Client: What draws my eye at this site is a glutamate on a target helix. An arginine, a tyrosine and a tryptophan of the starting binder all converge on it, and a second glutamate sits right beside it. The target is an HTH cro/C1-type domain-containing protein from Bacteria, a family best known for binding DNA. The binder is a nanobody. Both chains are numbered sequentially from their first residue.
Target sequence: MKSLPNIHPGEVLLEEFIVPLGISQNALARATGVPPRRINEIVLGKRSVTADTAVRLAAALGTSERFWLGLQADYDLEEAHRALGPAVDRIARIAA
Starting binder sequence: EVQLVESGGGLVQPGGSLRLSCTTSTSLSSFHAVGWYRQAPGKQRELVASIWRRNWTLYADSMKGRFTISRDNARNTVFLEMNNLTTEDTAVYYCNARKYRRGERARDYWGQGTQVTVSS

Predicted structure:
Amino acid sequence: MKSLPNIHPGEVLLEEFIVPLGISQNALARATGVPPRRINEIVLGKRSVTADTAVRLAAALGTSERFWLGLQADYDLEEAHRALGPAVDRIARIAA
Amino acid sequence: EVQLVESGGGLVQPGGSLRLSCTTSTSLSSFHAVGWYRQAPGKQRELVASIWRRNWTLYADSMKGRFTISRDNARNTVFLEMNNLTTEDTAVYYCNARKYRRGERARDYWGQGTQVTVSS
Repeated sequence: MKSLPNIHPGEVLLEEFIVPLGISQNALARATGVPPRRINEIVLGKRSVTADTAVRLAAALGTSERFWLGLQADYDLEEAHRALGPAVDRIARIAA
Repeated sequence: EVQLVESGGGLVQPGGSLRLSCTTSTSLSSFHAVGWYRQAPGKQRELVASIWRRNWTLYADSMKGRFTISRDNARNTVFLEMNNLTTEDTAVYYCNARKYRRGERARDYWGQGTQVTVSS
């Protein structure tokens, strides 16, 4: 069984909001007050959702801010685990 | 084959409460999100609430504070608690499970729907 692919928040932005609302990326950029390139790069998975962007998306789309930051954190943690691989297991626990 | 079975719909008076359940034939962990949509006659299907792998939740604006989504991974079940219902909440409620696929459109799985009717 294949594990689920790691999903960038930009894919969620596209599939849960942009497409169903029938809006363009340029329209979303205008509504949030950011350059269109920022929206495009997020949708393509090339740019992280920062706190600034999360606040703007939440206001425009009616989500919580933490929805976006949570998805981004989950994405980043999974990528970090993939990159580190077995090296994580070699990190000794500091005595509690 | 993925199957989603809804239950818990019915007739309720305004101000009342209902709890919807959606049981999936595969583990909830096989989906990025599971949630609820609804469709009233003559209207488009709209998001009600969804819950994501790490319990991040998404609610439509009009549902905030009245509806709560939750899940039980051991039973492969997602719940929607609906409170303070009004006639505007009358609709068929559909369970949806979504799996994202890299480089392709997301895959949606739908239940058959359960009717919720809010009437005096």

Consultant: That glutamate is the target's E16, and its neighbor is E15. Everything we discuss is computed, structures and outcomes alike: each verdict comes from how a structure prediction model scores the interface, not from a laboratory assay. In the starting model, R98 of the binder forms a salt bridge with E16, and Y100 hydrogen-bonds to it. Elsewhere, L58 sits among the target's F17, T63 and F67, while R54 pairs with D74 and R53 with E78.

Client: Take G103R first. G103 is in CDR3 and has no steady contact with the target. Is the mutant expected to keep, gain or lose binding?

Consultant: Likely to keep it, so the starting design remains the best design so far. R103 finds no steady partner either, which probably explains why the added charge changes little.

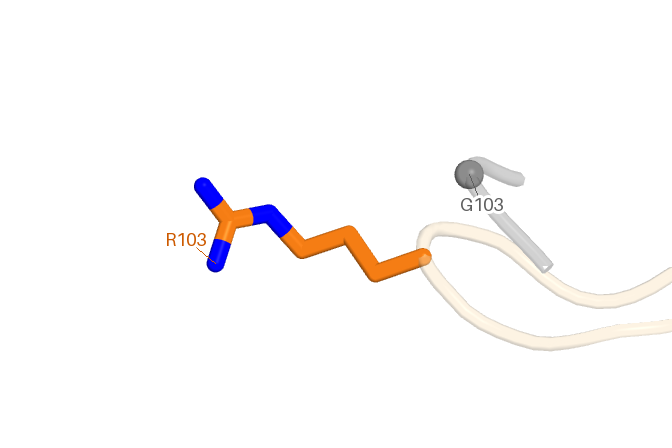
Close-up of G103R, with the old side chain in gray and the new one in orange; target residues would be blue, but none is close enough to be drawn. Here and below, any dashes link polar atoms that lie close in one sampled model; a bond that most other predictions lack is treated as absent in the text.

Client: Next is Y100S, also in CDR3. Y100 packs against the target's I7, E11, V12 and E15 and hydrogen-bonds to E16. Claim: this mutant and the best design so far are predicted to bind about equally. True or false?

Consultant: False; the mutant is predicted to bind far worse, and it is dropped. The model finds no placement for S100 that it trusts, so there are no new contacts to read. Serine is much smaller and has no ring, so it probably cannot fill tyrosine's place.

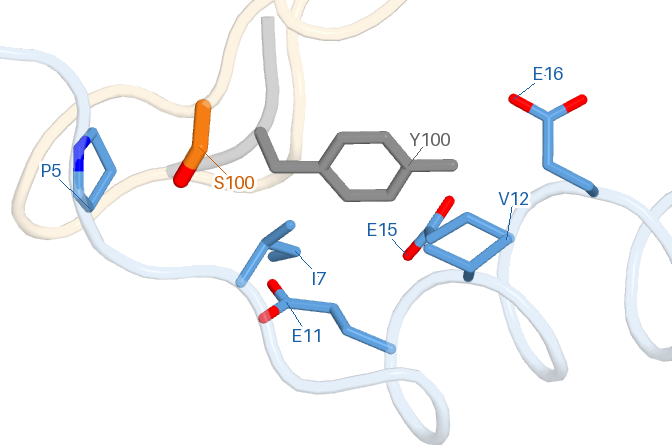
Close-up of Y100S, laid onto the earlier design's pose, near the target's I7, V12, E15 and E16.

Client: Y100L keeps more bulk at that same position, where tyrosine has both its packing and its hydrogen bond to E16. Is the binder predicted to be weaker or stronger?

Consultant: Weaker, by prediction, though the drop is not described as large, as it was for serine. The best design so far is unchanged. L100 has no reliable placement either. Leucine is greasy but has neither an aromatic ring nor a polar group to offer E16, which may be why bulk alone falls short.

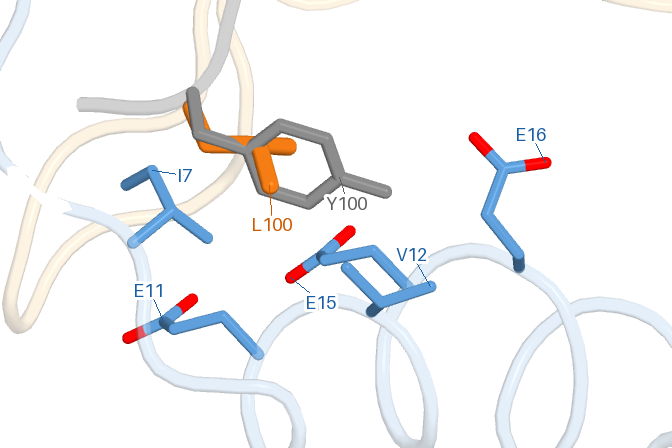
Close-up of Y100L near the target's I7, E11, V12, E15 and E16.

Client: Now a triple mutant: W52Y, Y100L and E104Q. W52, in CDR2, packs on the target's V12, E16 and F67; Y100 has the contacts we just covered; E104 only grazes E11. Is it worth synthesizing if I am choosing by predicted binding?

Consultant: No, it is expected to bind worse, and the best design so far stands. None of the three new side chains is placed with confidence. Y100L alone is already predicted to be harmful, so this result cannot tell us what W52Y or E104Q does.

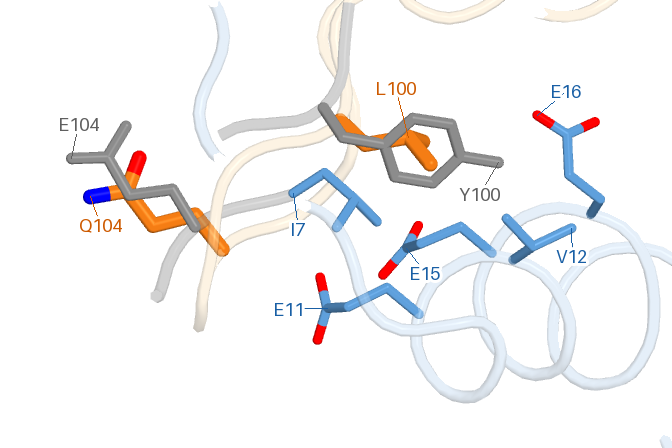
Close-up of Y100L and E104Q near the target's I7, E11, V12, E15 and E16.

Client: Another triple: S30D in CDR1, Y59R in CDR2 and A106L in CDR3. The old residues make only light contact, with the target's L4, G62 and E15 respectively. Is predicted binding gained or reduced?

Consultant: Neither; it is predicted to be about unchanged, and nothing is carried forward. L106 now packs on E15, but K64 of the binder loses its hydrogen bond to the backbone of G62. D30 and R59 still only brush the target. Small changes at the edge may simply cancel out.

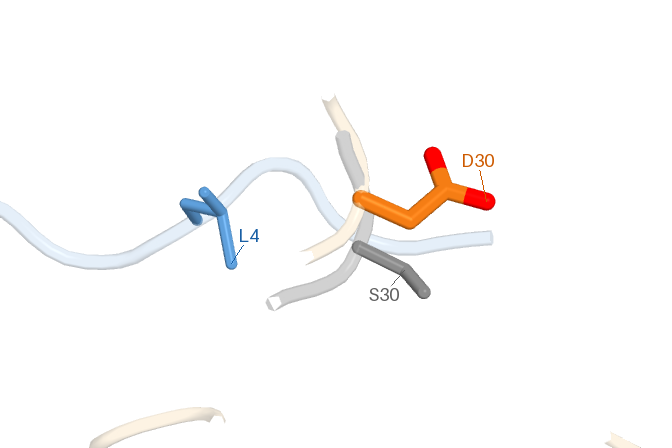
Close-up of S30D near the target's L4.

Client: R98N goes to the heart of the site. R98 packs on E16, forms a salt bridge with it, and hydrogen-bonds to the backbone of E15. Is this replacement predicted to be deleterious to binding?

Consultant: Yes, deleterious, and by a large predicted margin, so R98 stays. N98 has no trustworthy placement. Asparagine is shorter and uncharged, so it cannot form a salt bridge with E16, and that is the likeliest reason.

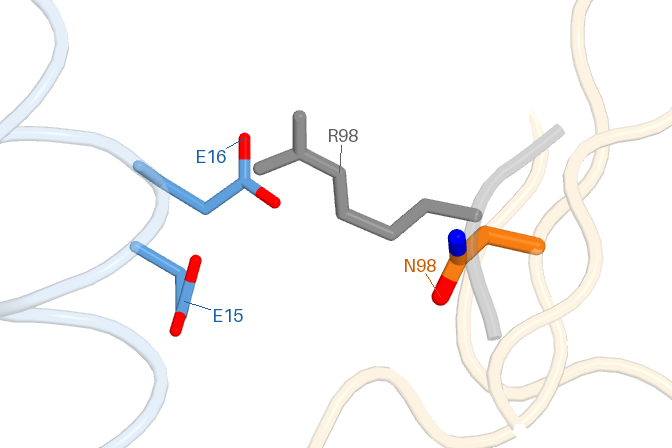
Close-up of R98N near the target's E15 and E16.

Client: Y59F, in CDR2, removes only a hydroxyl. Y59 lightly touches the target's G62. Should I expect the mutant to keep, gain or lose binding?

Consultant: Likely to keep it; the best design so far does not change. F59 makes the same light contact, so the hydroxyl is probably doing little here.

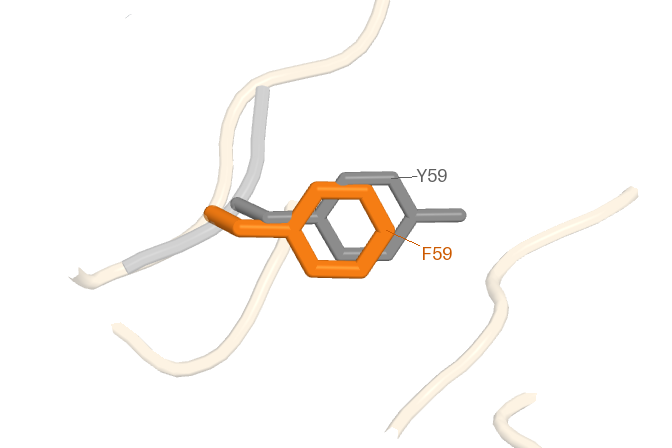
Close-up of Y59F, with no target residue close enough to be drawn.

Client: S29R adds a positive charge in CDR1, where S29 just reaches the target's L4. Claim: the mutant and the best design so far are predicted to bind about equally. True or false?

Consultant: True, about equally, as far as the model can tell, and S29 is kept. R29 touches L4 no more firmly than serine does. With no acidic partner in contact, the new charge probably has little to work with.

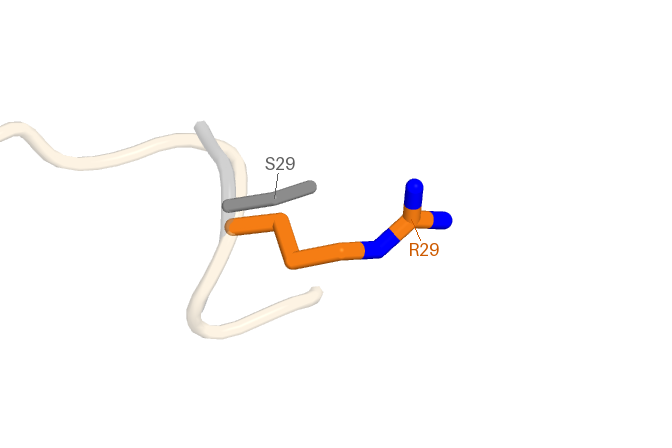
Close-up of S29R, with no target residue close enough to be drawn.

Client: Here is a mutant with four replacements: L58S, Y59L, R105Y and A106K. L58 packs on the target's F17, T63 and F67; Y59 grazes G62; R105 forms a salt bridge with E15; A106 lightly touches E15. Is it predicted to be weaker or stronger?

Consultant: Far weaker, by prediction, and all four are dropped. None of the new residues has a confident placement. Losing a greasy side chain at 58 and a positive charge at 105 could both hurt, but this mutant cannot separate them.

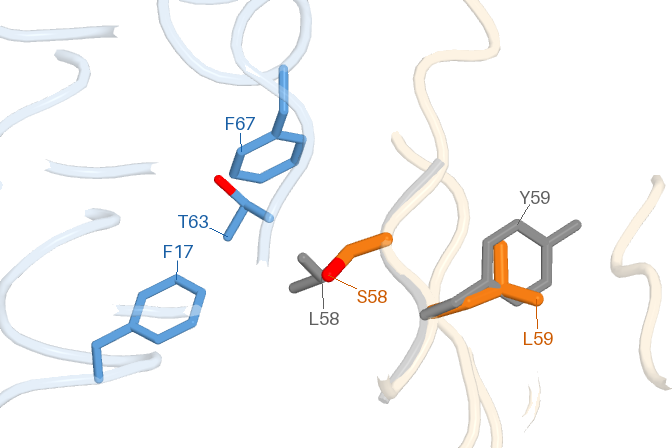
Close-up of L58S and Y59L, laid onto the earlier design's pose, near the target's F17, T63 and F67.

Client: Back to position 98, with R98K. The arginine has its salt bridge and packing with E16, plus the hydrogen bond to the backbone of E15. Does the prediction make this mutant worth synthesizing?

Consultant: Yes, likely worth it; predicted binding improves, and K98 is carried forward. K98 keeps the packing and the salt bridge with E16 but gives up the hydrogen bond to the backbone of E15, while Y100 now packs on E16 too. Keeping the positive charge fits the contrast with asparagine. Why lysine should beat arginine is not clear from the contacts.

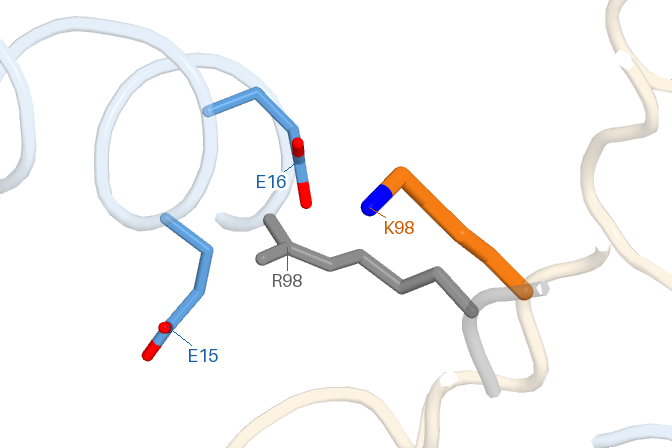
Close-up of R98K near the target's E15 and E16.

Client: With K98 in place, consider T57I in CDR2. T57 only skims the target's S64 and F67. Is predicted binding gained or reduced?

Consultant: Gained, by prediction, so I57 joins K98 in the best design so far. I57 itself still only skims F67. Around it, W52 and R53 now pack on I7, while W56 loses its packing on R66 and Y100 loses its packing on E16. Isoleucine's greasier surface may suit this area, but such a mixed exchange does not fully explain the gain.

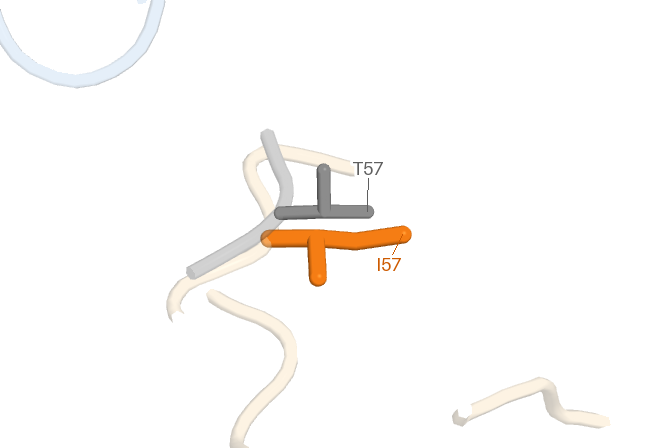
Close-up of T57I, with no target residue close enough to be drawn.

Client: Next, S30L, R105K and D108R together. S30 brushes the target's L4, R105 has its salt bridge with E15, and D108 makes no steady contact. Is this combination predicted to be deleterious?

Consultant: No, it is predicted to be neutral, and none of it is carried forward. R108 forms salt bridges with E15 and E16 and hydrogen-bonds to the backbone of E15. But K105 now only grazes E15, and W52 loses its packing on I7. The new charge pairing may be offset by those losses.

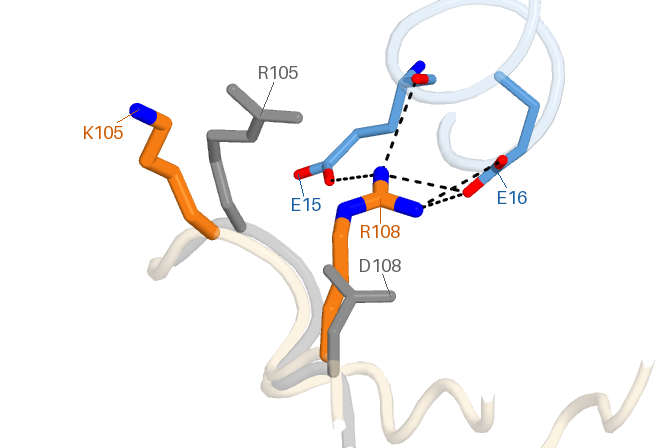
Close-up of R105K and D108R near the target's E15 and E16.

Client: Now S30L, W52F, K99R and G103R. S30 brushes L4; W52 packs on I7, V12, E16 and F67; K99 packs on L4; G103 has no steady contact. Is the mutant expected to keep, gain or lose binding?

Consultant: Likely to gain binding, so all four replacements are carried forward. L30 packs on the target's M1. F52 packs on V12, F67 and L71. R99 packs on M1 and L4 and hydrogen-bonds to the backbone of K2 and S3, while R103 just touches E11. The broader contact with the target's first residues may help, but no single replacement can claim the credit.

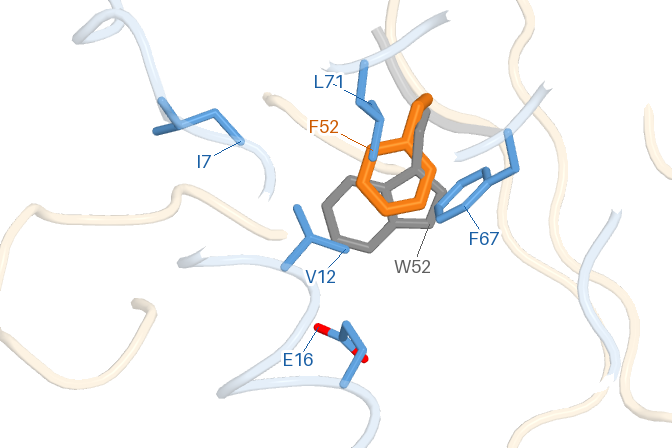
Close-up of W52F near the target's I7, V12, E16, F67 and L71.

Client: L58W puts a large aromatic where L58 packs on F17, T63 and F67. Claim: it is predicted to bind about as well as the best design so far. True or false?

Consultant: False; the mutant is predicted to bind worse, and L58 stays. Yet W58 packs on the same target residues, so the contacts do not explain the drop. Tryptophan's extra size may be a poor fit there.

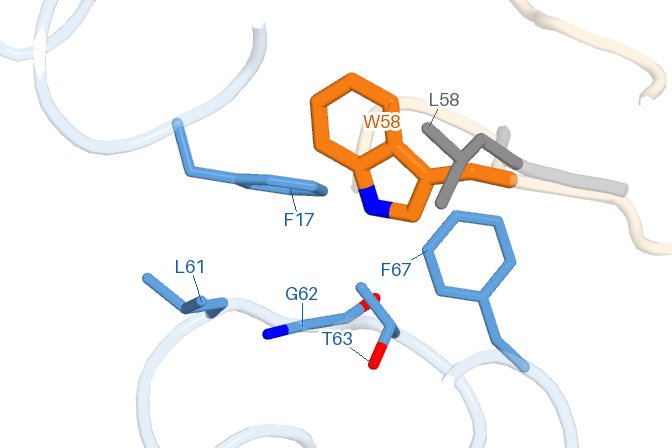
Close-up of L58W near the target's F17, G62, T63 and F67.

Client: And the smaller L58T, at the same position and with the same contacts to lose? Is it predicted to be weaker or stronger?

Consultant: Weaker, by prediction, so leucine stays again. T58 packs only on F67, losing F17 and T63. Threonine is smaller and more polar, which probably suits this greasy spot less well.

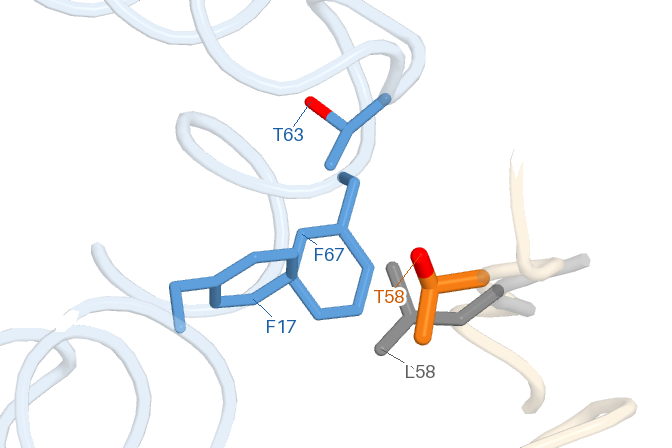
Close-up of L58T near the target's F17, T63 and F67.

Client: R102T, R105K and D108R come together next. R102 skims the target's E11, R105 now only skims E15, and D108 has no steady contact. Going by predicted binding, is this one worth synthesizing?

Consultant: Yes, likely worth it; binding is predicted to improve, and all three are carried forward. R108 forms salt bridges with E15 and E16. T102 and K105 make only light contact. R103 now hydrogen-bonds through its backbone to E11, and through its side chain to the backbone of L44, which it also packs against. Y100 loses its packing on E15. Swapping an acid for a base beside two glutamates makes sense, but R105K and D108R looked neutral alongside S30L earlier, so the setting seems to matter.

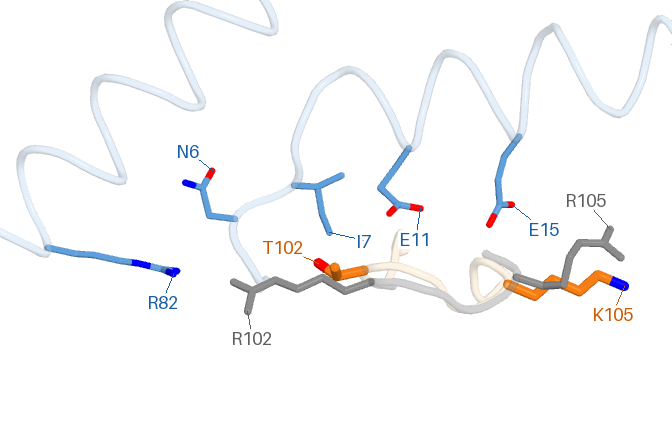
Close-up of R102T and R105K near the target's N6, I7, E11 and E15.

Client: E104K reverses a charge in CDR3, where E104 lightly touches E11 and E15. Is predicted binding gained or reduced?

Consultant: Neither; it is predicted to be about unchanged, and E104 is kept. K104 touches the same two glutamates just as lightly. Opposite charge alone does not seem to be enough without a firmer contact.

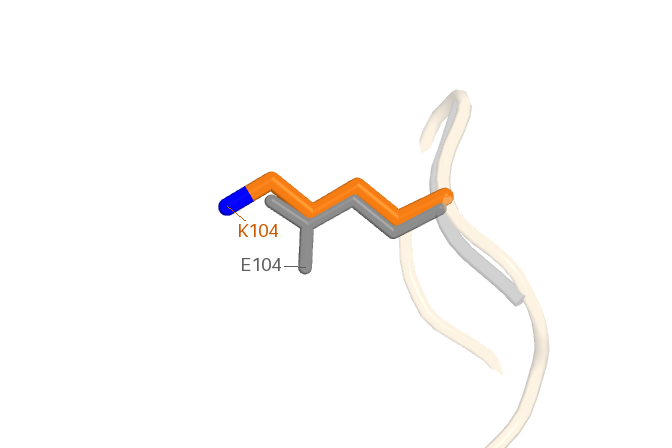
Close-up of E104K, with no target residue close enough to be drawn.

Client: Position 108 comes up again, with R108W. R108 has the salt bridges with E15 and E16. Is replacing it predicted to be deleterious?

Consultant: Yes, deleterious, with a large predicted loss, so R108 stays. W108 only grazes E15. Y100 regains packing on E11 and E15, but R103 loses its packing on L44. Tryptophan carries no charge to pair with the glutamates, which is the likeliest reason.

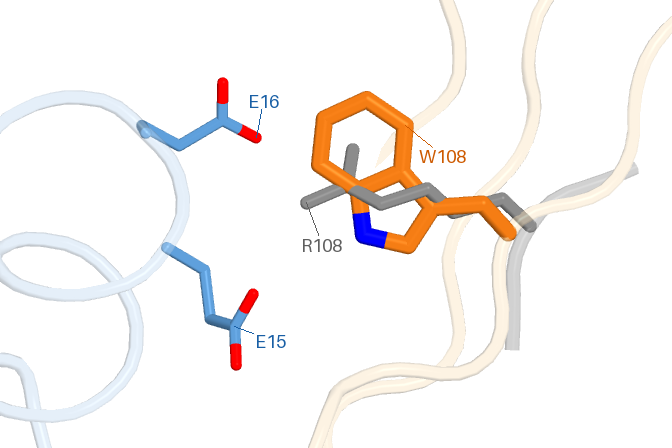
Close-up of R108W near the target's E15 and E16.

Client: Which design comes out best overall, and what does it carry?

Consultant: The best is the mutant that gained R102T, R105K and D108R. It also holds R98K, T57I, S30L, W52F, K99R and G103R, and it is predicted to bind far better than the start, with a confidently modelled interface.
Final binder sequence: EVQLVESGGGLVQPGGSLRLSCTTSTSLSLFHAVGWYRQAPGKQRELVASIFRRNWILYADSMKGRFTISRDNARNTVFLEMNNLTTEDTAVYYCNAKRYRTREKARRYWGQGTQVTVSS

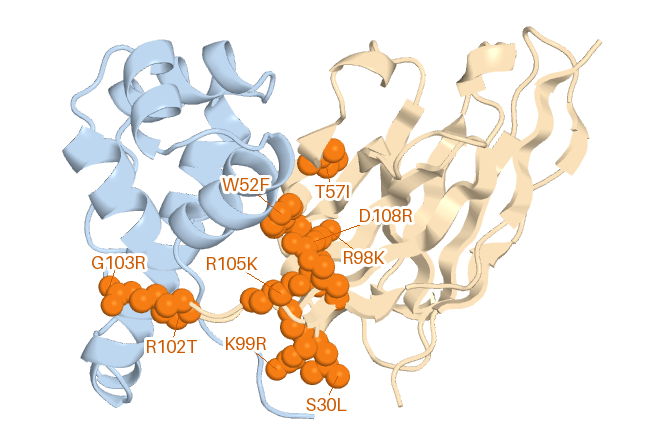
The whole final complex, with the target in pale blue, the binder in pale orange, and the side chains that differ from the start as orange spheres.

Client: So what does this target want from a binder?

Consultant: Above all, the predictions favor positive charge facing E15 and E16. At 98, lysine does better than arginine, and uncharged asparagine does far worse. At 108, arginine pairs with both glutamates, and swapping it for tryptophan in the final design costs a great deal, although its arrival looked neutral in one earlier combination. Position 100 favors tyrosine, which offers both an aromatic ring and a polar group; leucine and especially serine fall short.

Across the site, position 58 favors leucine against F17, T63 and F67. Threonine and tryptophan both look worse, so avoid going smaller and more polar, or much bulkier. Isoleucine at 57 is favored over threonine, for reasons the contacts leave partly open.

L30, F52, R99 and R103 arrived together, so their separate worth is unknown. In the final model, L30 and R99 reach the target's first residues, F52 packs on V12, F67 and L71, and R103 contacts E11 and L44 but also lies near K46, a like charge worth watching. H32, R53, R54 and W56 also hold contacts in the final interface, with the two arginines pairing with E78 and D74, but they were never varied.

Finally, do not expect much from edits that only graze the target: S29R, Y59F and E104K each leave predicted binding about where it was. Whether any of these designs truly binds is still unknown.